Researcher: The target is a tetracyclin repressor-like C-terminal domain-containing protein from Mycobacteriaceae, possibly just one domain: MPHLEVHRHFRDKTELVQTVIDRELTGVLDSSQYAADAILSWDGLDTWVSRVVDAQPGDGDRFACPLATLATELENSPEYRPALSAAFRTWEGHLAAGLRRIQERGELDPDANPDRLAASLLAALQGGYFLASVHGRIEIIRDVLDDAVAALRRYQV

The starting design is an 81-residue minibinder: MDHERLERILDEMAEIVEASRDRNLQENWDLLYRFYEQDLDDRALLAVMRAVYRIAAAKVGAEDSEEYKRLAREFEEAVGA

The two are predicted to dock like this:
Amino acid sequence: MPHLEVHRHFRDKTELVQTVIDRELTGVLDSSQYAADAILSWDGLDTWVSRVVDAQPGDGDRFACPLATLATELENSPEYRPALSAAFRTWEGHLAAGLRRIQERGELDPDANPDRLAASLLAALQGGYFLASVHGRIEIIRDVLDDAVAALRRYQV
Amino acid sequence: MDHERLERILDEMAEIVEASRDRNLQENWDLLYRFYEQDLDDRALLAVMRAVYRIAAAKVGAEDSEEYKRLAREFEEAVGA
Repeated sequence: MPHLEVHRHFRDKTELVQTVIDRELTGVLDSSQYAADAILSWDGLDTWVSRVVDAQPGDGDRFACPLATLATELENSPEYRPALSAAFRTWEGHLAAGLRRIQERGELDPDANPDRLAASLLAALQGGYFLASVHGRIEIIRDVLDDAVAALRRYQV
Repeated sequence: MDHERLERILDEMAEIVEASRDRNLQENWDLLYRFYEQDLDDRALLAVMRAVYRIAAAKVGAEDSEEYKRLAREFEEAVGA
């Protein structure tokens, strides 16, 4: 049986790269570092920040999550943008579900938009990684996340 | 692109991916390498392989090592030369 009897199309490579992205997304969602399972209360959100910051194993050149690393390496390959976008939207959805649970407890402003706040939180994390890498200062990640959570607490009820 | 040098570099990168003990990264690397062998000039595929390597290096804390820095430079030189 020929091992190479894969259809020779762009879509074959696209499916390969999408599989890589989906596996890395699953790893992020299930990791102790990034999993949103702690986000069930405001204290749980603080726990989530601590997990993200305290689990940083590398130095400046590698201040990035796996999905951000893939997005950066593939920025000039627009055919993979839909898969990357979907992966980040899924991650945002998990964070939003946590914030929505805080809202359902009556502890987040009922008029606040958990999806928008989750996207802002994830954007802060990615910006923190980027600037920490540029400056070679890992403490920037904690500073940025602390400020992002403080901003979210403006909606605390 | 210096294919002979690049294949040597990819073999060295694979050692870090294996050292990560991350099954997802190892499976991704093996799959990517198999496709790479079919089209040695596929820059997008090589970019994904570099991403997997960077993720693996970060997991093992190898980002400061001289070997990681050397391999990163050599990869760039082999692909962009």

How does it sit?

Modeller: Its second and third helices cover the target's Leu16, Val17, Val20, Leu70 and Leu74, with salt bridges to target Lys13, Arg23 and Glu73. Nothing here is measured: the structures are computed, and each effect on binding reflects how a structure prediction model rates the interface.

Researcher: Binder Ile55, in the third helix, rests on target Glu24, Pro66 and Thr69. What does Ile55Met do?

Modeller: It is predicted to be harmful. Methionine keeps those partners and reaches target Leu70, while binder Ala51 loses target Thr69. The contacts offer no clear explanation.

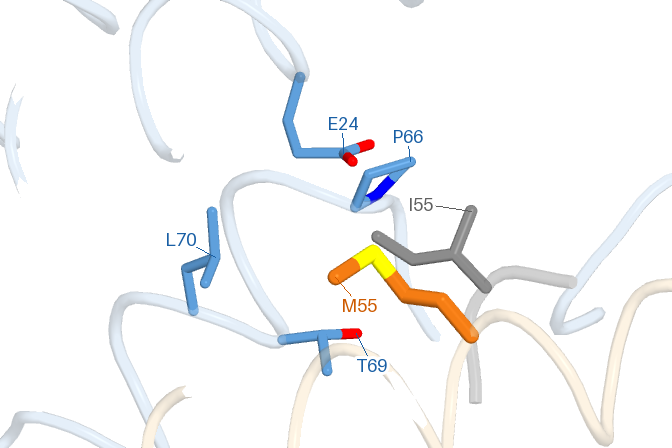
Ile55Met beside target Glu24, Pro66, Thr69 and Leu70, with the old side chain gray, the new one orange and target residues blue. Dashes in these pictures mark polar contacts in a single prediction; some don't hold up in repeat predictions, and the text doesn't count them.

Researcher: And Leu32Phe? That second-helix leucine packs against target Leu16 and Val20.

Modeller: This substitution is predicted to be very harmful. No reliable binding arrangement emerges, perhaps because the ring is too bulky for that space.

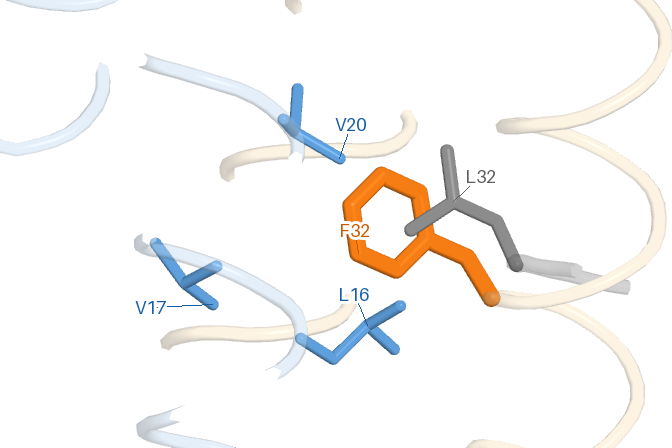
Leu32Phe with target Leu16, Val17 and Val20.

Researcher: Binder Arg54, in the third helix, touches target Thr69 and forms a salt bridge with Glu73. What about Arg54Tyr?

Modeller: The prediction is that it's harmful. Tyrosine lies against target Arg62, Thr69 and Glu73 but cannot form the salt bridge. Binder Asp64 also hydrogen-bonds to target Asp61's backbone, bringing like charges together. Either could contribute.

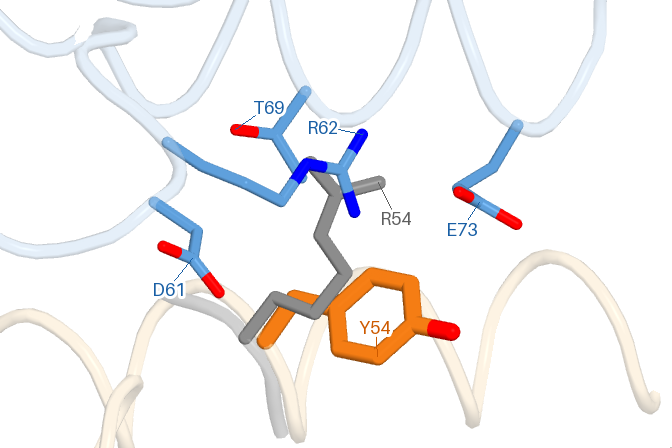
Arg54Tyr with target Asp61, Arg62, Thr69 and Glu73.

Researcher: Suppose we combine Leu31Trp, Phe35Ile and Asp42Glu. The first two positions contact target Leu16, and the loop aspartate pairs with target Lys13.

Modeller: Together they are predicted to be harmful. The binder shifts, tryptophan spreads over target Val6, Phe10 and Leu16, and isoleucine moves to Lys13. Glutamate touches that lysine without a salt bridge, a plausible cost, though no substitution can be singled out.

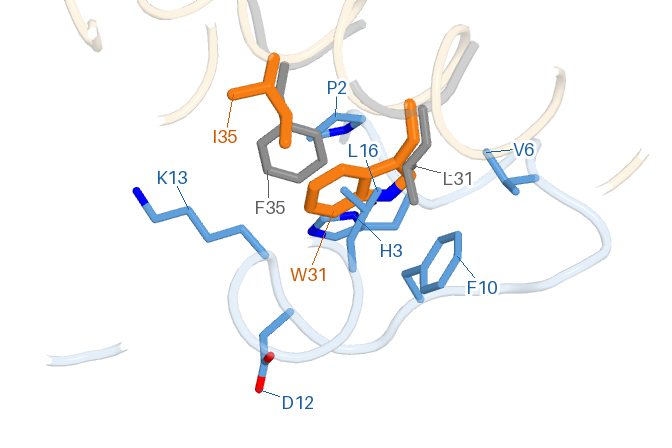
Leu31Trp and Phe35Ile, with the old binder laid onto the new pose, near target Val6, Phe10, Lys13 and Leu16.

Researcher: How about Arg34Gly, Ala51Pro and Tyr68His? Arg34 touches target His3, Ala51 sits against target Thr69, Leu70 and Glu73, and Tyr68 has no steady partner.

Modeller: That mutant is predicted to be harmful. Proline keeps alanine's contacts, while glycine and histidine hold none. Glycine and proline both tend to destabilize helices, which may matter here.

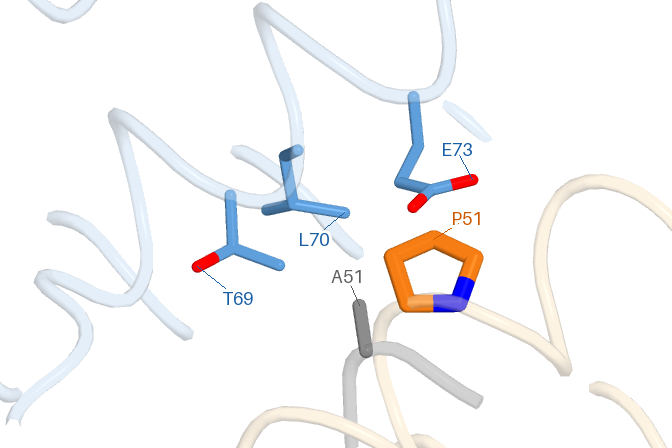
Ala51Pro with target Thr69, Leu70 and Glu73.

Researcher: What does Asp42Ala do alone, at the loop position paired with target Lys13?

Modeller: It too is predicted to be harmful. Alanine loses the lysine, and although binder Asp41 and Leu45 pick it up, they apparently cannot replace the salt bridge.

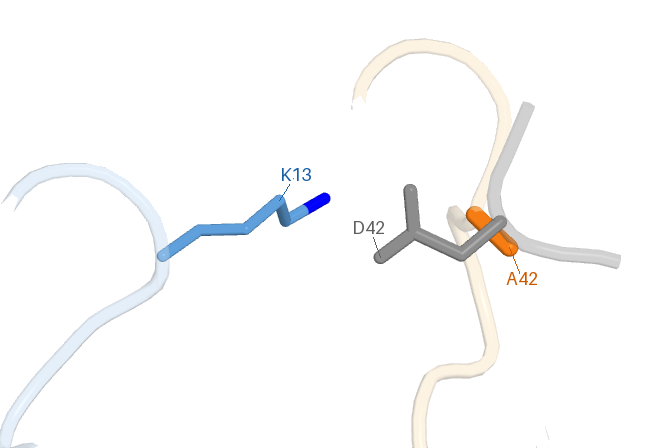
Asp42Ala with target Lys13.

Researcher: Another binder loop residue, Asp64, leans on target Asp59. And Asp64Glu?

Modeller: That is predicted to be harmless, with no gain either. Glutamate makes no lasting contact, suggesting that the meeting of two acids contributed little.

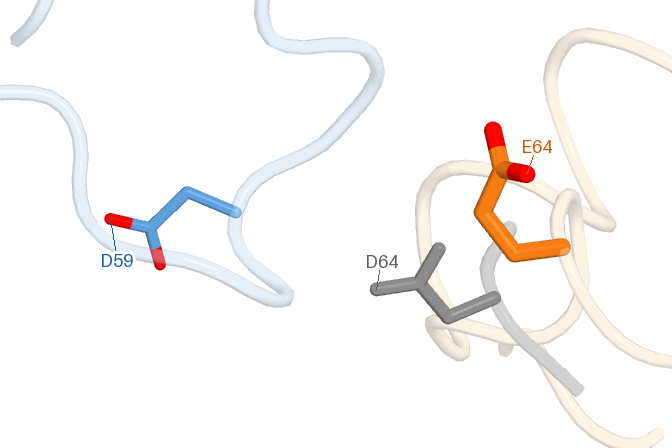
Asp64Glu with target Asp59.

Researcher: Take Leu25Met, Asp42Arg and Arg54Lys. Leu25 grazes target Glu24, and the others bridge to target Lys13 and Glu73.

Modeller: The combination is predicted to be severely harmful, and the binder's placement becomes uncertain. Arginine at 42 could repel target Lys13, and lysine at 54 has less reach than arginine, but their effects aren't separated.

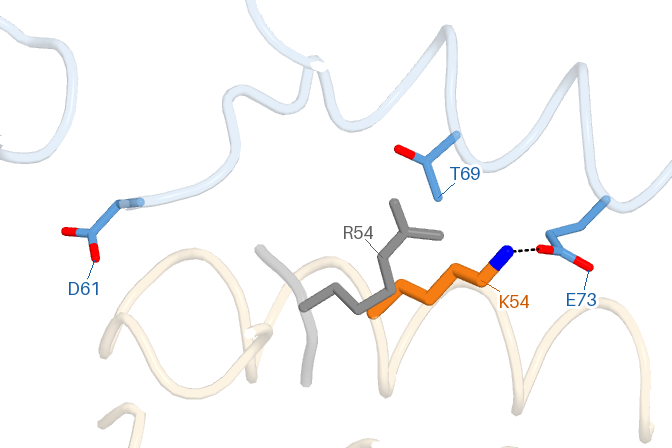
Arg54Lys with target Asp61, Thr69 and Glu73.

Researcher: What about Arg34Glu, at the second-helix position touching target His3?

Modeller: This one is predicted to be helpful, and it becomes the running best. Glutamate has no steady target contact, but binder Phe35 and Leu45 now pack against target Lys13. The benefit looks indirect, perhaps from less positive charge near that lysine.

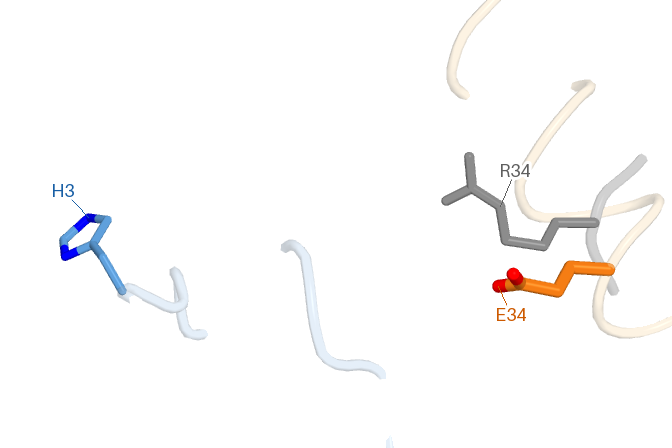
Arg34Glu with target His3.

Researcher: Now add Asn24Gln, Asn28Phe and Lys69Arg. Asn24 brushes target Arg23, Asn28 touches target Val20 and hydrogen-bonds to that arginine, and Lys69 has no stable contact.

Modeller: The set is predicted to be helpful, so all three join Arg34Glu in the running best. The pose shifts, and Phe28 covers target Leu16, Thr19, Val20 and Arg23. Gln24 hydrogen-bonds to that arginine, whose salt bridge passes from binder Glu27 to Asp22. Arg69 stays unengaged. Burying a ring on this largely hydrophobic patch could explain the gain, but the credit belongs to the group.

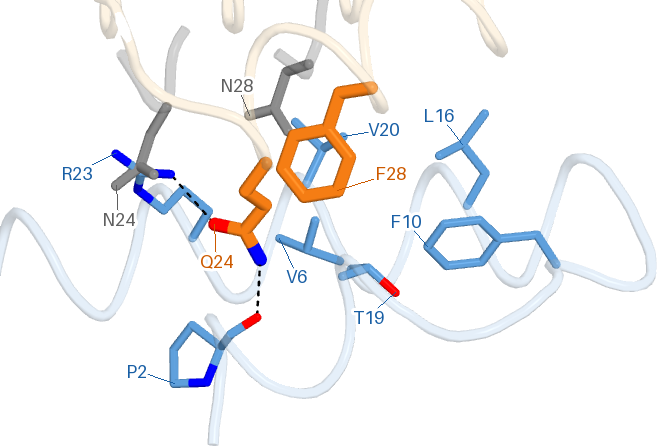
Asn28Phe and Asn24Gln with target Leu16, Thr19, Val20 and Arg23.

Researcher: Binder Glu27 now only skims target Glu5, Val6, His7 and Phe10. How does Glu27Arg fare?

Modeller: Reversing the charge is predicted to be harmless. Arginine finds no steady partner, so the position seems peripheral in this pose. The running best stands.

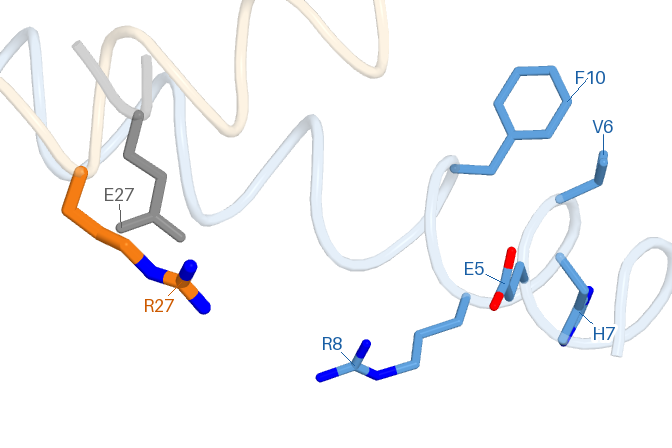
Glu27Arg with target Glu5, Val6, His7 and Phe10.

Researcher: And Gln38Glu, at a second-helix position with no regular target contact?

Modeller: It is predicted to be harmless and isn't kept. Glutamate also stays clear of the target, which probably explains the indifference.

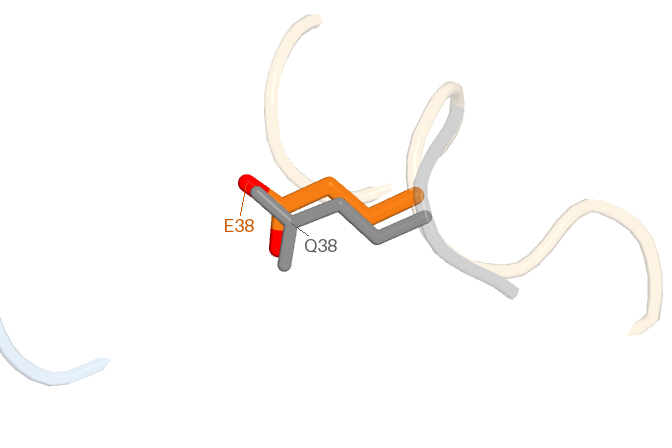
Gln38Glu, with no target residue close enough to draw.

Researcher: Consider Arg23Phe, Phe28His and Asp64Val. Binder Arg23 and Asp64 lack steady contacts here, while Phe28 covers target Leu16, Thr19, Val20 and Arg23.

Modeller: This mutant is predicted to be strongly harmful, leaving no trustworthy pose. A smaller, more polar histidine may suit that patch poorly, though the other substitutions could share responsibility.

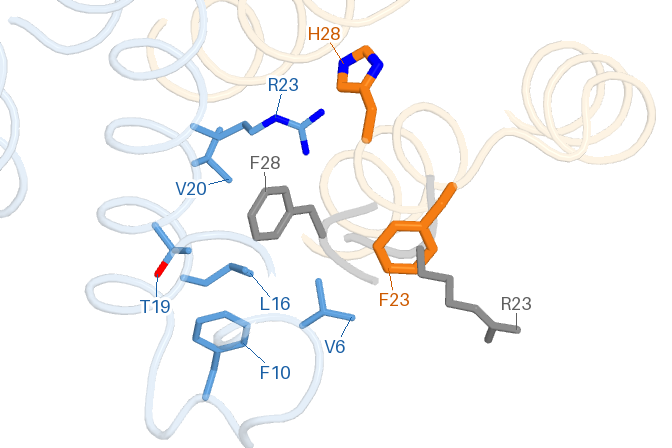
Phe28His and Arg23Phe, laid onto the earlier design's pose, with target Leu16, Thr19, Val20 and Arg23.

Researcher: Binder Ala72, in the fourth helix, has no settled contact. What of Ala72Lys?

Modeller: It is predicted to be harmless. Lysine just reaches target Asp61, and binder Glu63 gains a salt bridge to target Arg62. These outlying contacts seem to add little, and the running best is unchanged.

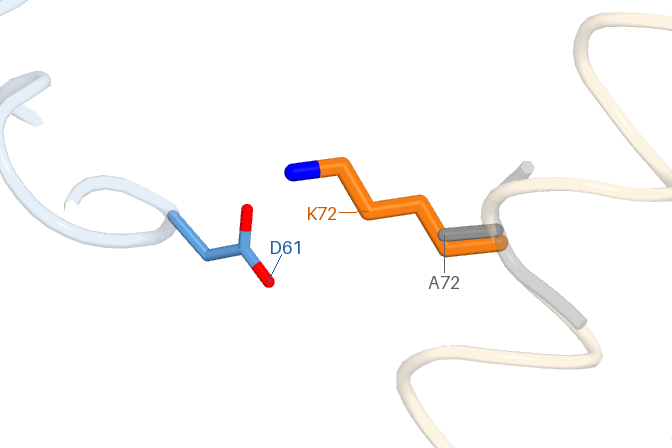
Ala72Lys with target Asp61.

Researcher: What about Leu31Ala, Phe35Leu and Ile55Met? On the target, Leu31 meets Phe10 and Leu16, Phe35 meets Asp12, Lys13 and Leu16, and Ile55 meets Arg23 and Glu24.

Modeller: They are predicted to be harmless together, and aren't carried forward. Alanine and methionine keep the same partners, while leucine retains only target Lys13. Ile55Met was unfavorable alone, so its effect may depend on the pose or the accompanying substitutions.

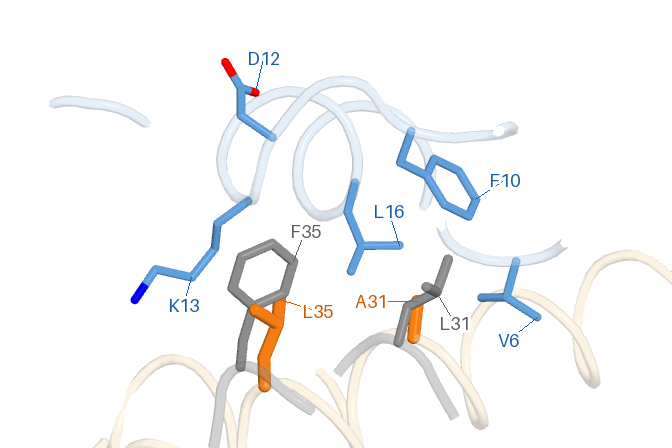
Phe35Leu and Leu31Ala with target Phe10, Asp12, Lys13 and Leu16.

Researcher: And Ala44Tyr, Val48Met and Val52Ile, along the third helix? On the target, Ala44 grazes Leu74, Ser77 and Tyr80, Val48 packs against Val17, Val20 and Leu74, and Val52 touches Val20.

Modeller: Enlarging all three is predicted to be very harmful. The binder has no dependable placement, possibly because the added bulk crowds a close-fitting face.

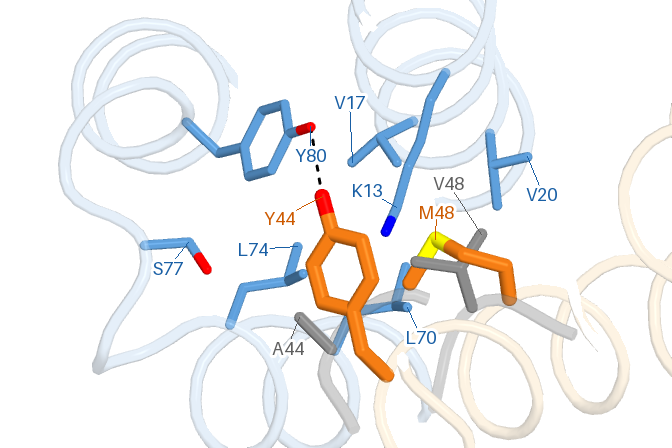
Val48Met and Ala44Tyr with target Val17, Val20, Leu74, Ser77 and Tyr80.

Researcher: Which design is best overall?

Modeller: The one carrying Asn24Gln, Asn28Phe, Arg34Glu and Lys69Arg, whose interface is confidently predicted and improves on the start: MDHERLERILDEMAEIVEASRDRQLQEFWDLLYEFYEQDLDDRALLAVMRAVYRIAAAKVGAEDSEEYRRLAREFEEAVGA

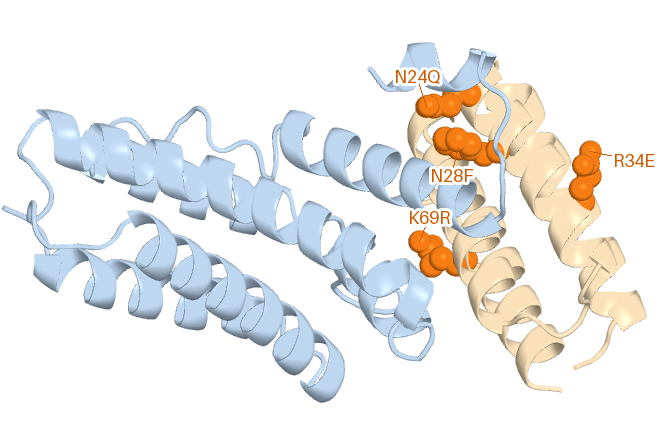
The final complex, with the target pale blue, the binder pale orange and side chains differing from the start as orange spheres.

Researcher: What does this target want from a binder?

Modeller: The predictions favor closely fitted hydrophobic side chains over target Leu16, Val17, Val20, Leu70 and Leu74. On the binder, that means phenylalanine at 28, leucine at 32, and compact residues at 48, 51 and 52, although only position 32 was changed alone. Binder positions 31 and 35 appear to tolerate smaller side chains.

Around that core, they favor binder Asp42 against target Lys13, and Asp22 and Gln24 against target Arg23. Binder Arg50 pairs with target Glu73, and Arg54 with target Glu24 in the final pose. Glutamate is preferred over arginine at binder position 34. Avoid extra bulk at 32 or along the third helix's contact face, helix-breaking residues, and removing the charges at 42 and 54.